Side-chain swaps in an antibody Fv modelled against a Chitinophagaceae protein

The target was an RNA polymerase alpha subunit C-terminal domain-containing protein from Chitinophagaceae.

Target sequence, possibly a single domain: MDRYAPDIIHIQRSIAHFDLKKCQALAGWLAGHIQAMEIDKQLYKVSIEQLNLSTRALHVLRYNDIITIGQLLKKAVNWDDIKVLKGAGEKVLNEIKQKVDELRQTQ

Starting Fv, with heavy (HC) and light (LC) chains each numbered sequentially: VH: QVQLLESGAVLARPGTSVKISCKASGFTYTNFAIHWVKQRPGQGLEWIGGNLGSFGQIMYDPKFQGRVTITADTSTSTVFMELSSLRSEDTAVYYCAREFIRRLKYWGQGTLVTVSS VL: DIQMTQSPSSLSASVGDRVTITCKASQDIGIFLSWYQQKPEKAPKSLIYYTNRLADGVPSRFSGSGSGTDYTLTISSLQPEDFATYYCLQGYGFPFTFGGGTKVEIK

Structure prediction before any mutation:
Amino acid sequence: MDRYAPDIIHIQRSIAHFDLKKCQALAGWLAGHIQAMEIDKQLYKVSIEQLNLSTRALHVLRYNDIITIGQLLKKAVNWDDIKVLKGAGEKVLNEIKQKVDELRQTQ
Amino acid sequence: QVQLLESGAVLARPGTSVKISCKASGFTYTNFAIHWVKQRPGQGLEWIGGNLGSFGQIMYDPKFQGRVTITADTSTSTVFMELSSLRSEDTAVYYCAREFIRRLKYWGQGTLVTVSS
Amino acid sequence: DIQMTQSPSSLSASVGDRVTITCKASQDIGIFLSWYQQKPEKAPKSLIYYTNRLADGVPSRFSGSGSGTDYTLTISSLQPEDFATYYCLQGYGFPFTFGGGTKVEIK
């Protein structure tokens, strides 16, 4: 017998009495949610070269083994990890912070 | 609120130059890219070039290379586009637009440049 | 340069109709396809970015789809205010390039 995760079972129970119109609305929302998640995966593989960063900022990121948007966003989960990047001065850090903020607005 | 305000309409003679401006307001110009888009009367949109933010490269469509110069004044949050050696086909509306990671999110109102003898 | 072929160049439709506009890129542009609406004597307005994300304030009747080289803008139920010209833009590579536009006329 296949088993569902407990949170999926709870959702199934909660929607069991939905009429067709509600089911169609939920399916539409879920399809859109899945598409957004898949686009985020594709965006994360994109080179940092697509971010229009200054030559200096790009060099700092590469020097610290950050070459994709996904790697940058992972490093930026804790801003203290960005502050300690080797070769980053205040101007470069501000530029990187602005790009991270722009990236977060797209998600 | 972010706004892009372009300079006023220009009437120019062939062979001269025009310099138009795009002033950003609602934030300090530091790390954003401003692109320029041309639209001839009754025609589609054509990308000219852009300042790629934060003292990044300035890029031009090859069709405009050599006649267009894009500059910026960060103290006034203003980007300029200068088009030289004007021809009649340069009669168009010129839009500035702010790039927000590979898309043009905010647009100026457009500047009409009319080139006539 | 990446060529963007947009079709149709114009169309007429009735209020309530489903409208589909396509753009084909000459190479893979990934997610970096955006759609713009332009009404007469107005600046273009962002509709959709990263293939299928609605810009702020855009009604849900607008949707985008596609990948690789083939991209579609759909208006599920055309409204009178949707009379406009629509453009796709690839932002994958420089120079950025627009499709030729699609003029949508309401019958």
């Amino acid at each position: 017998m296949d088993r569902y995760a407990p949170d999926i079972i709870h959702i199934q129970r909660s929607i069991a009495h939905f009429d067709l119109k509600k089911c169609q609305a939920l399916a539409g929302w879920l399809a859109g949610h899945i598409q957004a998640m898949e686009i985020d995966k594709q965006l994360y593989k994109v080179s940092i070269e697509q971010l229009n960063l200054s030559t200096r900022a790009l060099h700092v990121l590469r020097y610290n083994d950050i070459i994709t948007i996904g790697q940058l966003l992972k490093k930026a989960v804790n801003w203290d990890d960005i502050k300690v990047l080797k070769g980053a001065g205040e101007k470069v850090l501000n530029e990187i912070k602005q790009k991270v903020d722009e990236l977060r607005q797209t998600q | 609120q972010v706004q892009l305000l372009e300079s006023g309409a220009v009437l120019a003679r062939p062979g001269t130059s025009v310099k138009i401006s795009c002033k950003a307001s609602g934030f300090t110009y530091t790390n954003f890219a401003i692109h320029w888009v041309k639209q001839r009367p009754g025609q589609g949109l054509e990308w000219i070039g852009g300042n790629l933010g934060s003292f990044g490269q300035i890029m031009y469509d090859p069709k405009f290379q050599g006649r267009v110069t894009i500059t910026a004044d960060t103290s006034t949050s203003t980007v300029f586009m200068e088009l030289s050696s004007l021809r009649s086909e340069d009669t168009a509306v010129y839009y500035c637009a702010r790039e927000f990671i590979r898309r043009l999110k905010y647009w100026g109102q457009g500047t009409l440049v009319t080139v006539s003898s | 340069d990446i060529q963007m072929t947009q079709s149709p160049s114009s169309l007429s439709a009735s209020v309530g109709d489903r409208v589909t506009i396509t753009c084909k890129a000459s190479q893979d542009i990934g997610i970096f396809l955006s759609w713009y609406q332009q009404k007469p004597e107005k600046a273009p307005k962002s509709l959709i970015y990263y293939t299928n994300r609605l810009a702020d304030g855009v009604p849900s009747r607008f949707s985008g789809s596609g990948s690789g080289t083939d991209y579609t803008l759909t208006i599920s139920s055309l409204q009178p205010e949707d009379f406009a010209t629509y453009y796709c833009l690839q932002g994958y590579g420089f120079p950025f390039t627009f499709g030729g536009g699609t003029k949508v006329e309401i019958k």

All structures and binding effects below were computed, and are at best plausible estimates rather than measurements.

In step 1, LC R53S in CDR-L2 was predicted to come out behind the parent sequence, the best design so far. The arginine had formed a salt bridge with target D40 and a hydrogen bond to the T106 backbone. Serine was probably too short for either, and no reliable pose emerged.

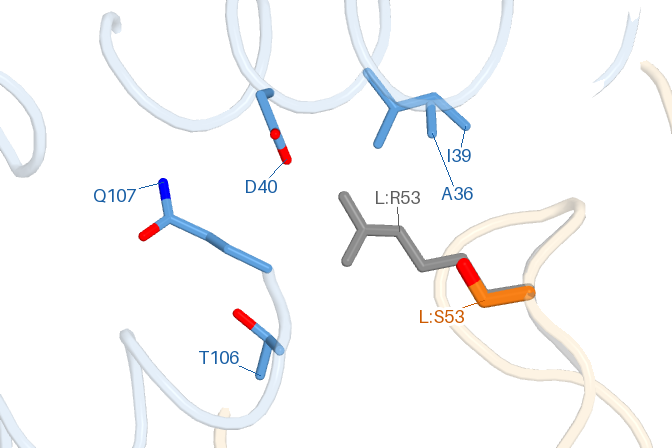
LC R53S on the parent pose near target D40 and T106, with the old side chain gray, the new one orange and target residues blue. Only one of the repeated predictions is pictured each time, with dashes for its possible hydrogen bonds; the text follows the consensus of the predictions, so the two can differ.

Introducing HC N31G and HC R102L in step 2 was expected to lower binding. N31 in CDR-H1 had hydrogen-bonded to target Q98, and R102 in CDR-H3 to target Q50. Neither replacement had a polar side chain, and the pose became uncertain, although neither swap could be blamed individually.

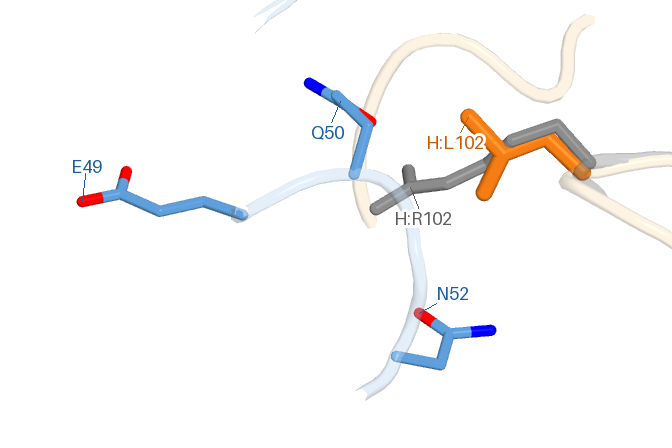
HC R102L on the parent pose near target E49, Q50 and N52.

In step 3, the predicted affinity conferred by LC R53Y roughly equalled that of the parent sequence. Tyrosine gave up arginine's bonds but lay against target Q35, E38, I39 and Q42, while HC Y29, F100 and R103 gained contacts at the target's C-terminal end. Such packing, unavailable to serine, apparently offset the salt bridge. Arginine was retained.

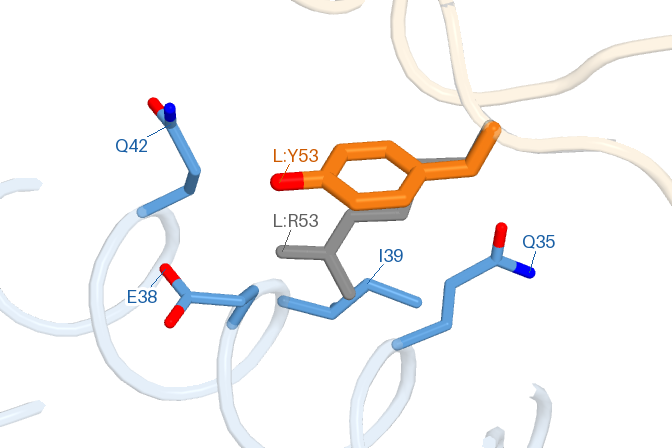
LC R53Y near target Q35, E38, I39 and Q42, with the parent laid onto the new pose.

Step 4 combined LC F32P and LC Y92S, a pair expected to fall behind the parent sequence if tested. F32 in CDR-L1 had rested on target V46, whereas Y92 in CDR-L3 had only grazed target Q50. With both aromatic rings gone, the Fv could not be placed reliably.

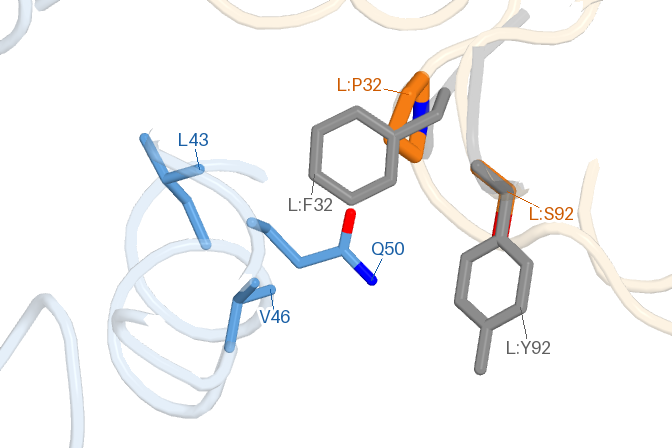
LC F32P and Y92S on the parent pose near target L43, V46 and Q50.

Introducing HC E99P and LC N52S in step 5 reduced predicted binding and left the pose unresolved. HC E99 had only brushed target N52, and LC N52 target Q35 and I39, so lost contacts explained little. Proline might have distorted CDR-H3, but its effect was not isolated.

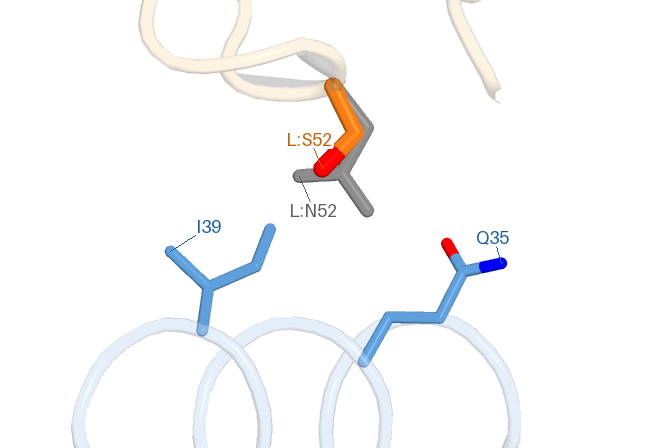
LC N52S on the parent pose near target Q35 and I39.

In step 6, the modelled affinity conferred by HC L52F with LC F32V trailed that of the parent sequence. L52 in CDR-H2 had packed against target N52, and F32 against target V46. Crowding at the first site or lost reach at the second could have explained the uncertain pose.

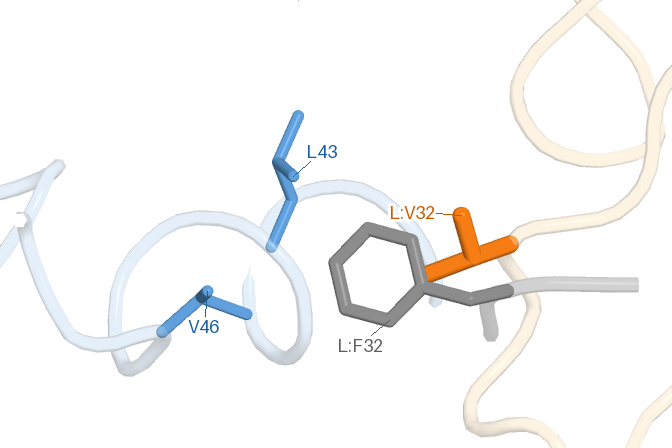
LC F32V near target L43 and V46.

Step 7 paired HC G53N with LC F94Y, which were predicted to come out far ahead of the parent sequence. The glycine had made no consistent contact, and the phenylalanine had only grazed target N52. Now HC N53 hydrogen-bonded to that loop residue's backbone, and LC Y94 also bonded to it, suggesting that it rewarded polar partners. The pose shifted: HC Y29 gained a hydrogen bond to target D101 and packing on Q107, and LC Y49 bonded to target Q105. HC N31 lost one bond to target Q98, and HC F100 left target Q105. Both swaps were carried forward, their separate contributions unknown.

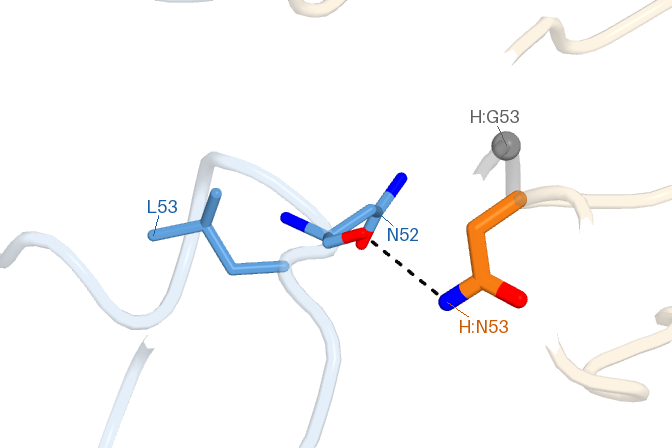
HC G53N near target N52 and L53.

Introducing HC I101T in step 8 was predicted to lower binding sharply. This CDR-H3 isoleucine had packed against target L51, E102 and L103. Threonine kept L103 and hydrogen-bonded to E102 but lost L51, and the pose moved, costing HC Y29 and N31 contacts with target Q98 and D101. Hydrophobic bulk seemed more valuable here than added hydrogen bonds.

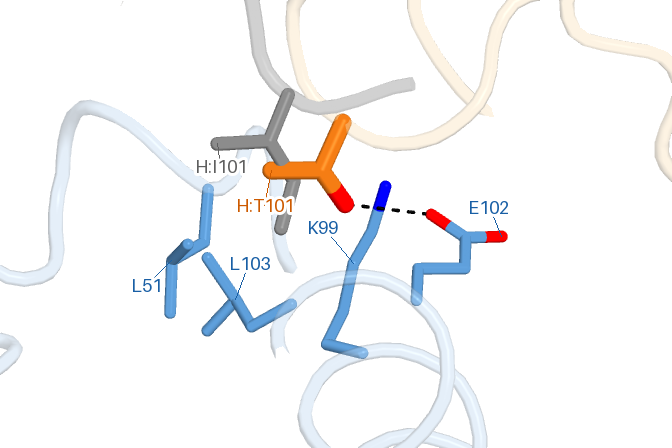
HC I101T near target L51, K99, E102 and L103.

In step 9, the computed affinity conferred by LC F32Y fell far below that of the parent sequence, with no dependable pose. Only a hydroxyl had been added to the ring on target V46, suggesting that this nonpolar contact tolerated little extra length or polarity.

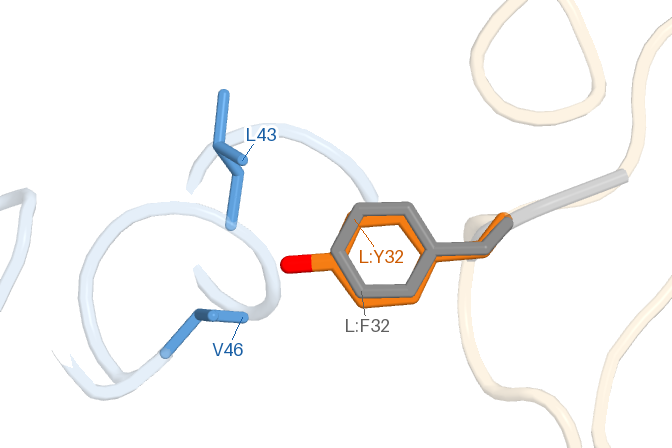
LC F32Y on the parent pose near target L43 and V46.

Step 10 joined HC Y29F and LC Y94V, which were expected to finish far behind the parent sequence. Y29 in CDR-H1 had packed on target Q98 and Q107 and hydrogen-bonded to D101, while Y94 had bonded to target N52. Losing both hydroxyls and one ring plausibly unsettled the pose, though the swaps were not separated.

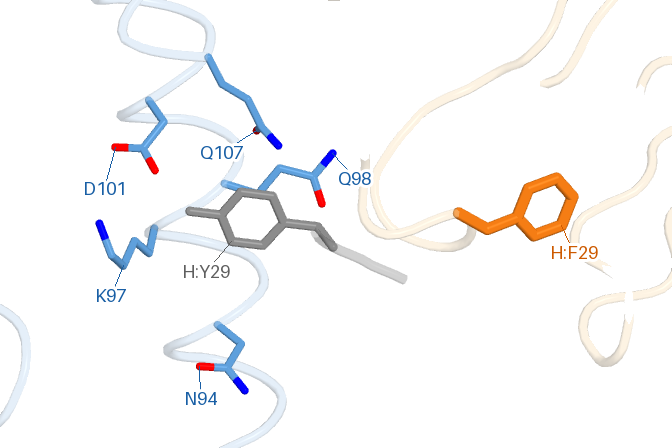
HC Y29F on the parent pose near target Q98, D101 and Q107.

Introducing LC F32S in step 11 greatly weakened predicted binding and gave no credible pose. Small, polar serine presumably could not cover target V46. Together with the tyrosine result, this pointed to a need for both the size and the nonpolar character of phenylalanine.

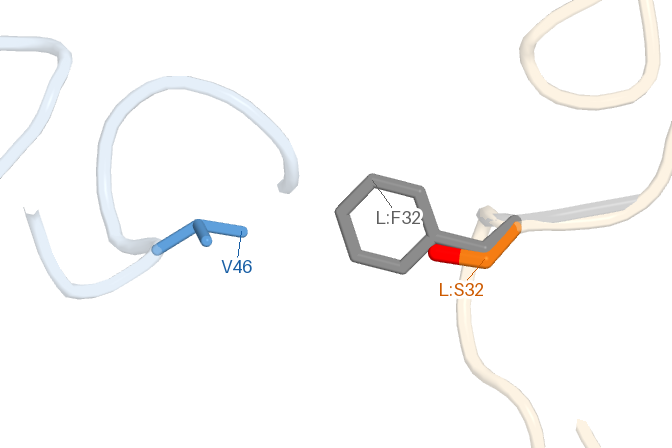
LC F32S on the parent pose near target V46.

In step 12, the predicted affinity conferred by HC E99M lagged far behind that of the parent sequence, and the pose was indeterminate. Glutamate's marginal contact with target N52 did not explain this. Its charge might have helped organize the arginine-rich CDR-H3.

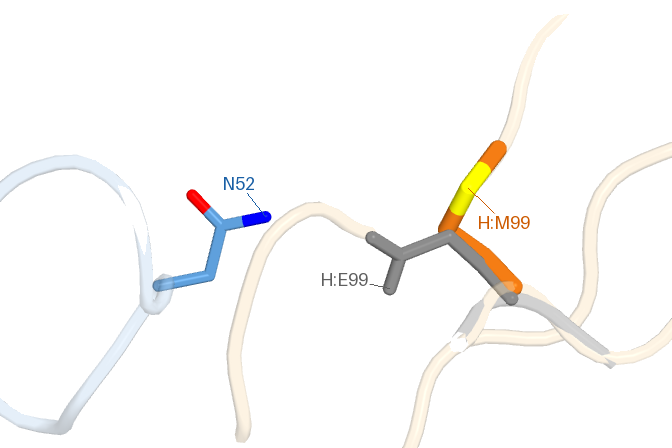
HC E99M on the parent pose near target N52.

Step 13 made HC R102Q, which was expected to rank far below the parent sequence if tested. Arginine had hydrogen-bonded to target Q50. Glutamine could also donate hydrogen bonds, yet no settled pose was found, suggesting that arginine's reach or charge mattered.

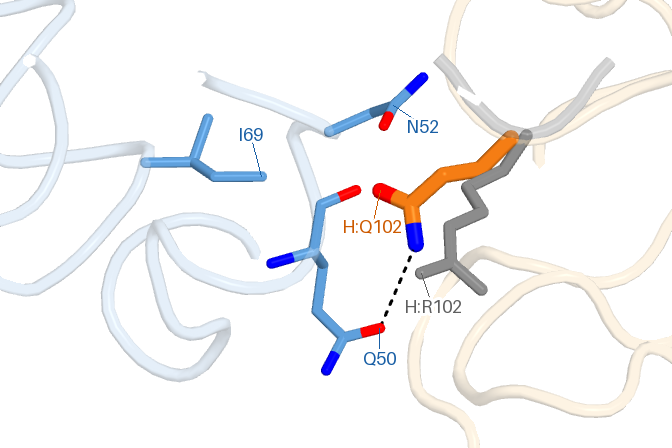
HC R102Q near target Q50, N52 and I69.

Introducing LC Y50M in step 14 was predicted to reduce binding severely. This CDR-L2 tyrosine had lain against target L43 on a helix. Methionine, although hydrophobic, yielded no reliable pose, perhaps because a flexible chain could not replace a broad, rigid ring.

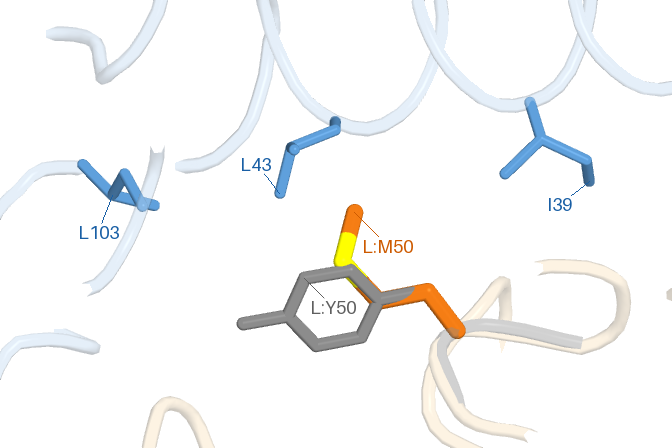
LC Y50M on the parent pose near target I39, L43 and L103.

In step 15, the modelled affinity conferred by HC F55E exceeded that of the parent sequence. The CDR-H2 phenylalanine had packed on target S54 and E95. Glutamate kept S54, left E95 and hydrogen-bonded to the target T55 backbone, while HC F100 gained packing on target Q107. A carboxylate probably suited the exposed backbone where the loop entered a helix. The swap was kept.

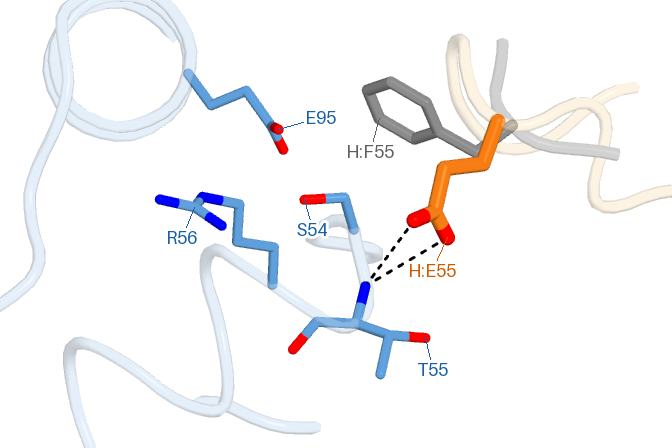
HC F55E near target S54, T55, R56 and E95.

Step 16 made HC L52I, which was predicted to come out behind the parent sequence. Leucine's packing on target N52 gave way to a backbone hydrogen bond. HC N53 and E99 also gained contacts with that residue, and HC S54 with target E95. These gains did not explain the decline, although isoleucine's branching might have fitted less well.

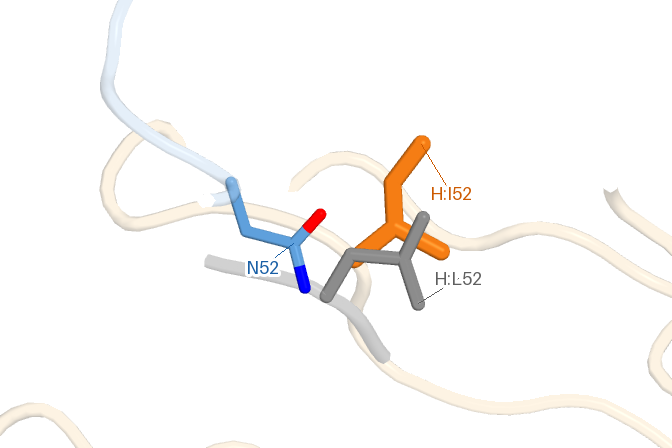
HC L52I near target N52.

Introducing LC N52G in step 17 raised predicted binding. Asparagine had packed on target I39, whereas glycine only skimmed Q35 and I39. However, LC R53 gained a hydrogen bond to the target A36 backbone, and the backbone of framework LC G64 bonded to target Q35, while HC Y29 lost packing on target K97. Removing the side chain may have let the LC settle against this helix. The swap was kept.

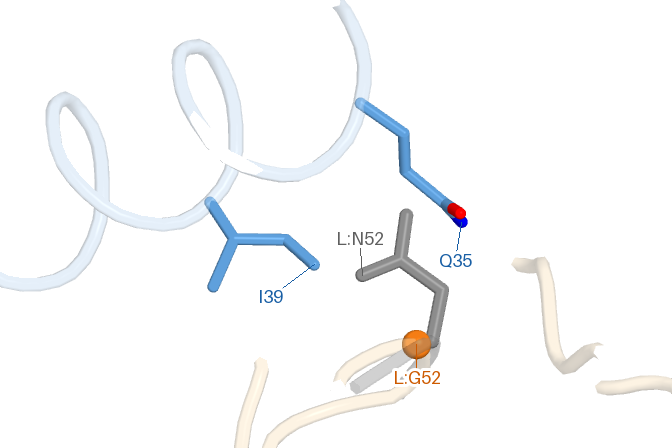
LC N52G near target Q35 and I39.

The best design thus carried HC G53N and F55E with LC N52G and F94Y. Its interface was confidently modelled, and its predicted binding far exceeded that of the starting Fv.

Final sequence: VH: QVQLLESGAVLARPGTSVKISCKASGFTYTNFAIHWVKQRPGQGLEWIGGNLNSEGQIMYDPKFQGRVTITADTSTSTVFMELSSLRSEDTAVYYCAREFIRRLKYWGQGTLVTVSS VL: DIQMTQSPSSLSASVGDRVTITCKASQDIGIFLSWYQQKPEKAPKSLIYYTGRLADGVPSRFSGSGSGTDYTLTISSLQPEDFATYYCLQGYGYPFTFGGGTKVEIK

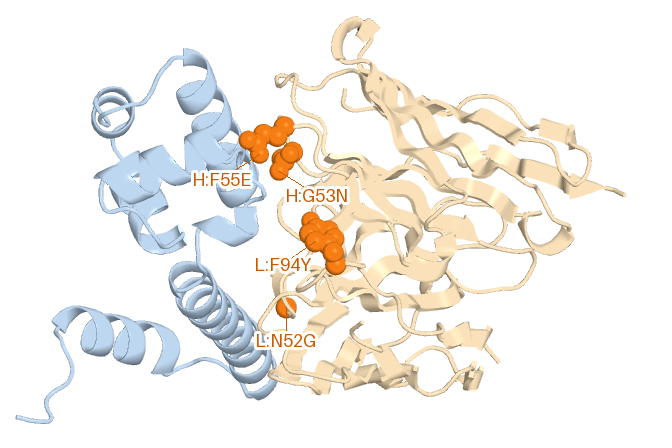
The final complex, with the target pale blue, the Fv pale orange and side chains differing from the start as orange spheres.

Overall, the predictions favored nonpolar packing flanked by polar anchors. Single swaps supported phenylalanine at LC 32 on target V46, tyrosine at LC 50 on target L43, and isoleucine at HC 101 on target L51 and L103. Around target Q50 to T55, they supported arginine at HC 102, leucine at HC 52 and glutamate at HC 55 and 99, while HC N53 and LC Y94 were favored as a pair. Near target Q35 to D40, the preference was for glycine at LC 52 beside a large residue, arginine or tyrosine, at LC 53. HC Y29, N31 and R98 bonded to target D101, Q98 and E102, respectively, but were never varied alone. The predictions argued against making LC 32 or HC 101 more polar, replacing the ring at LC 50, shortening HC 102, or assuming that a residue with little target contact, such as HC E99, was free to change.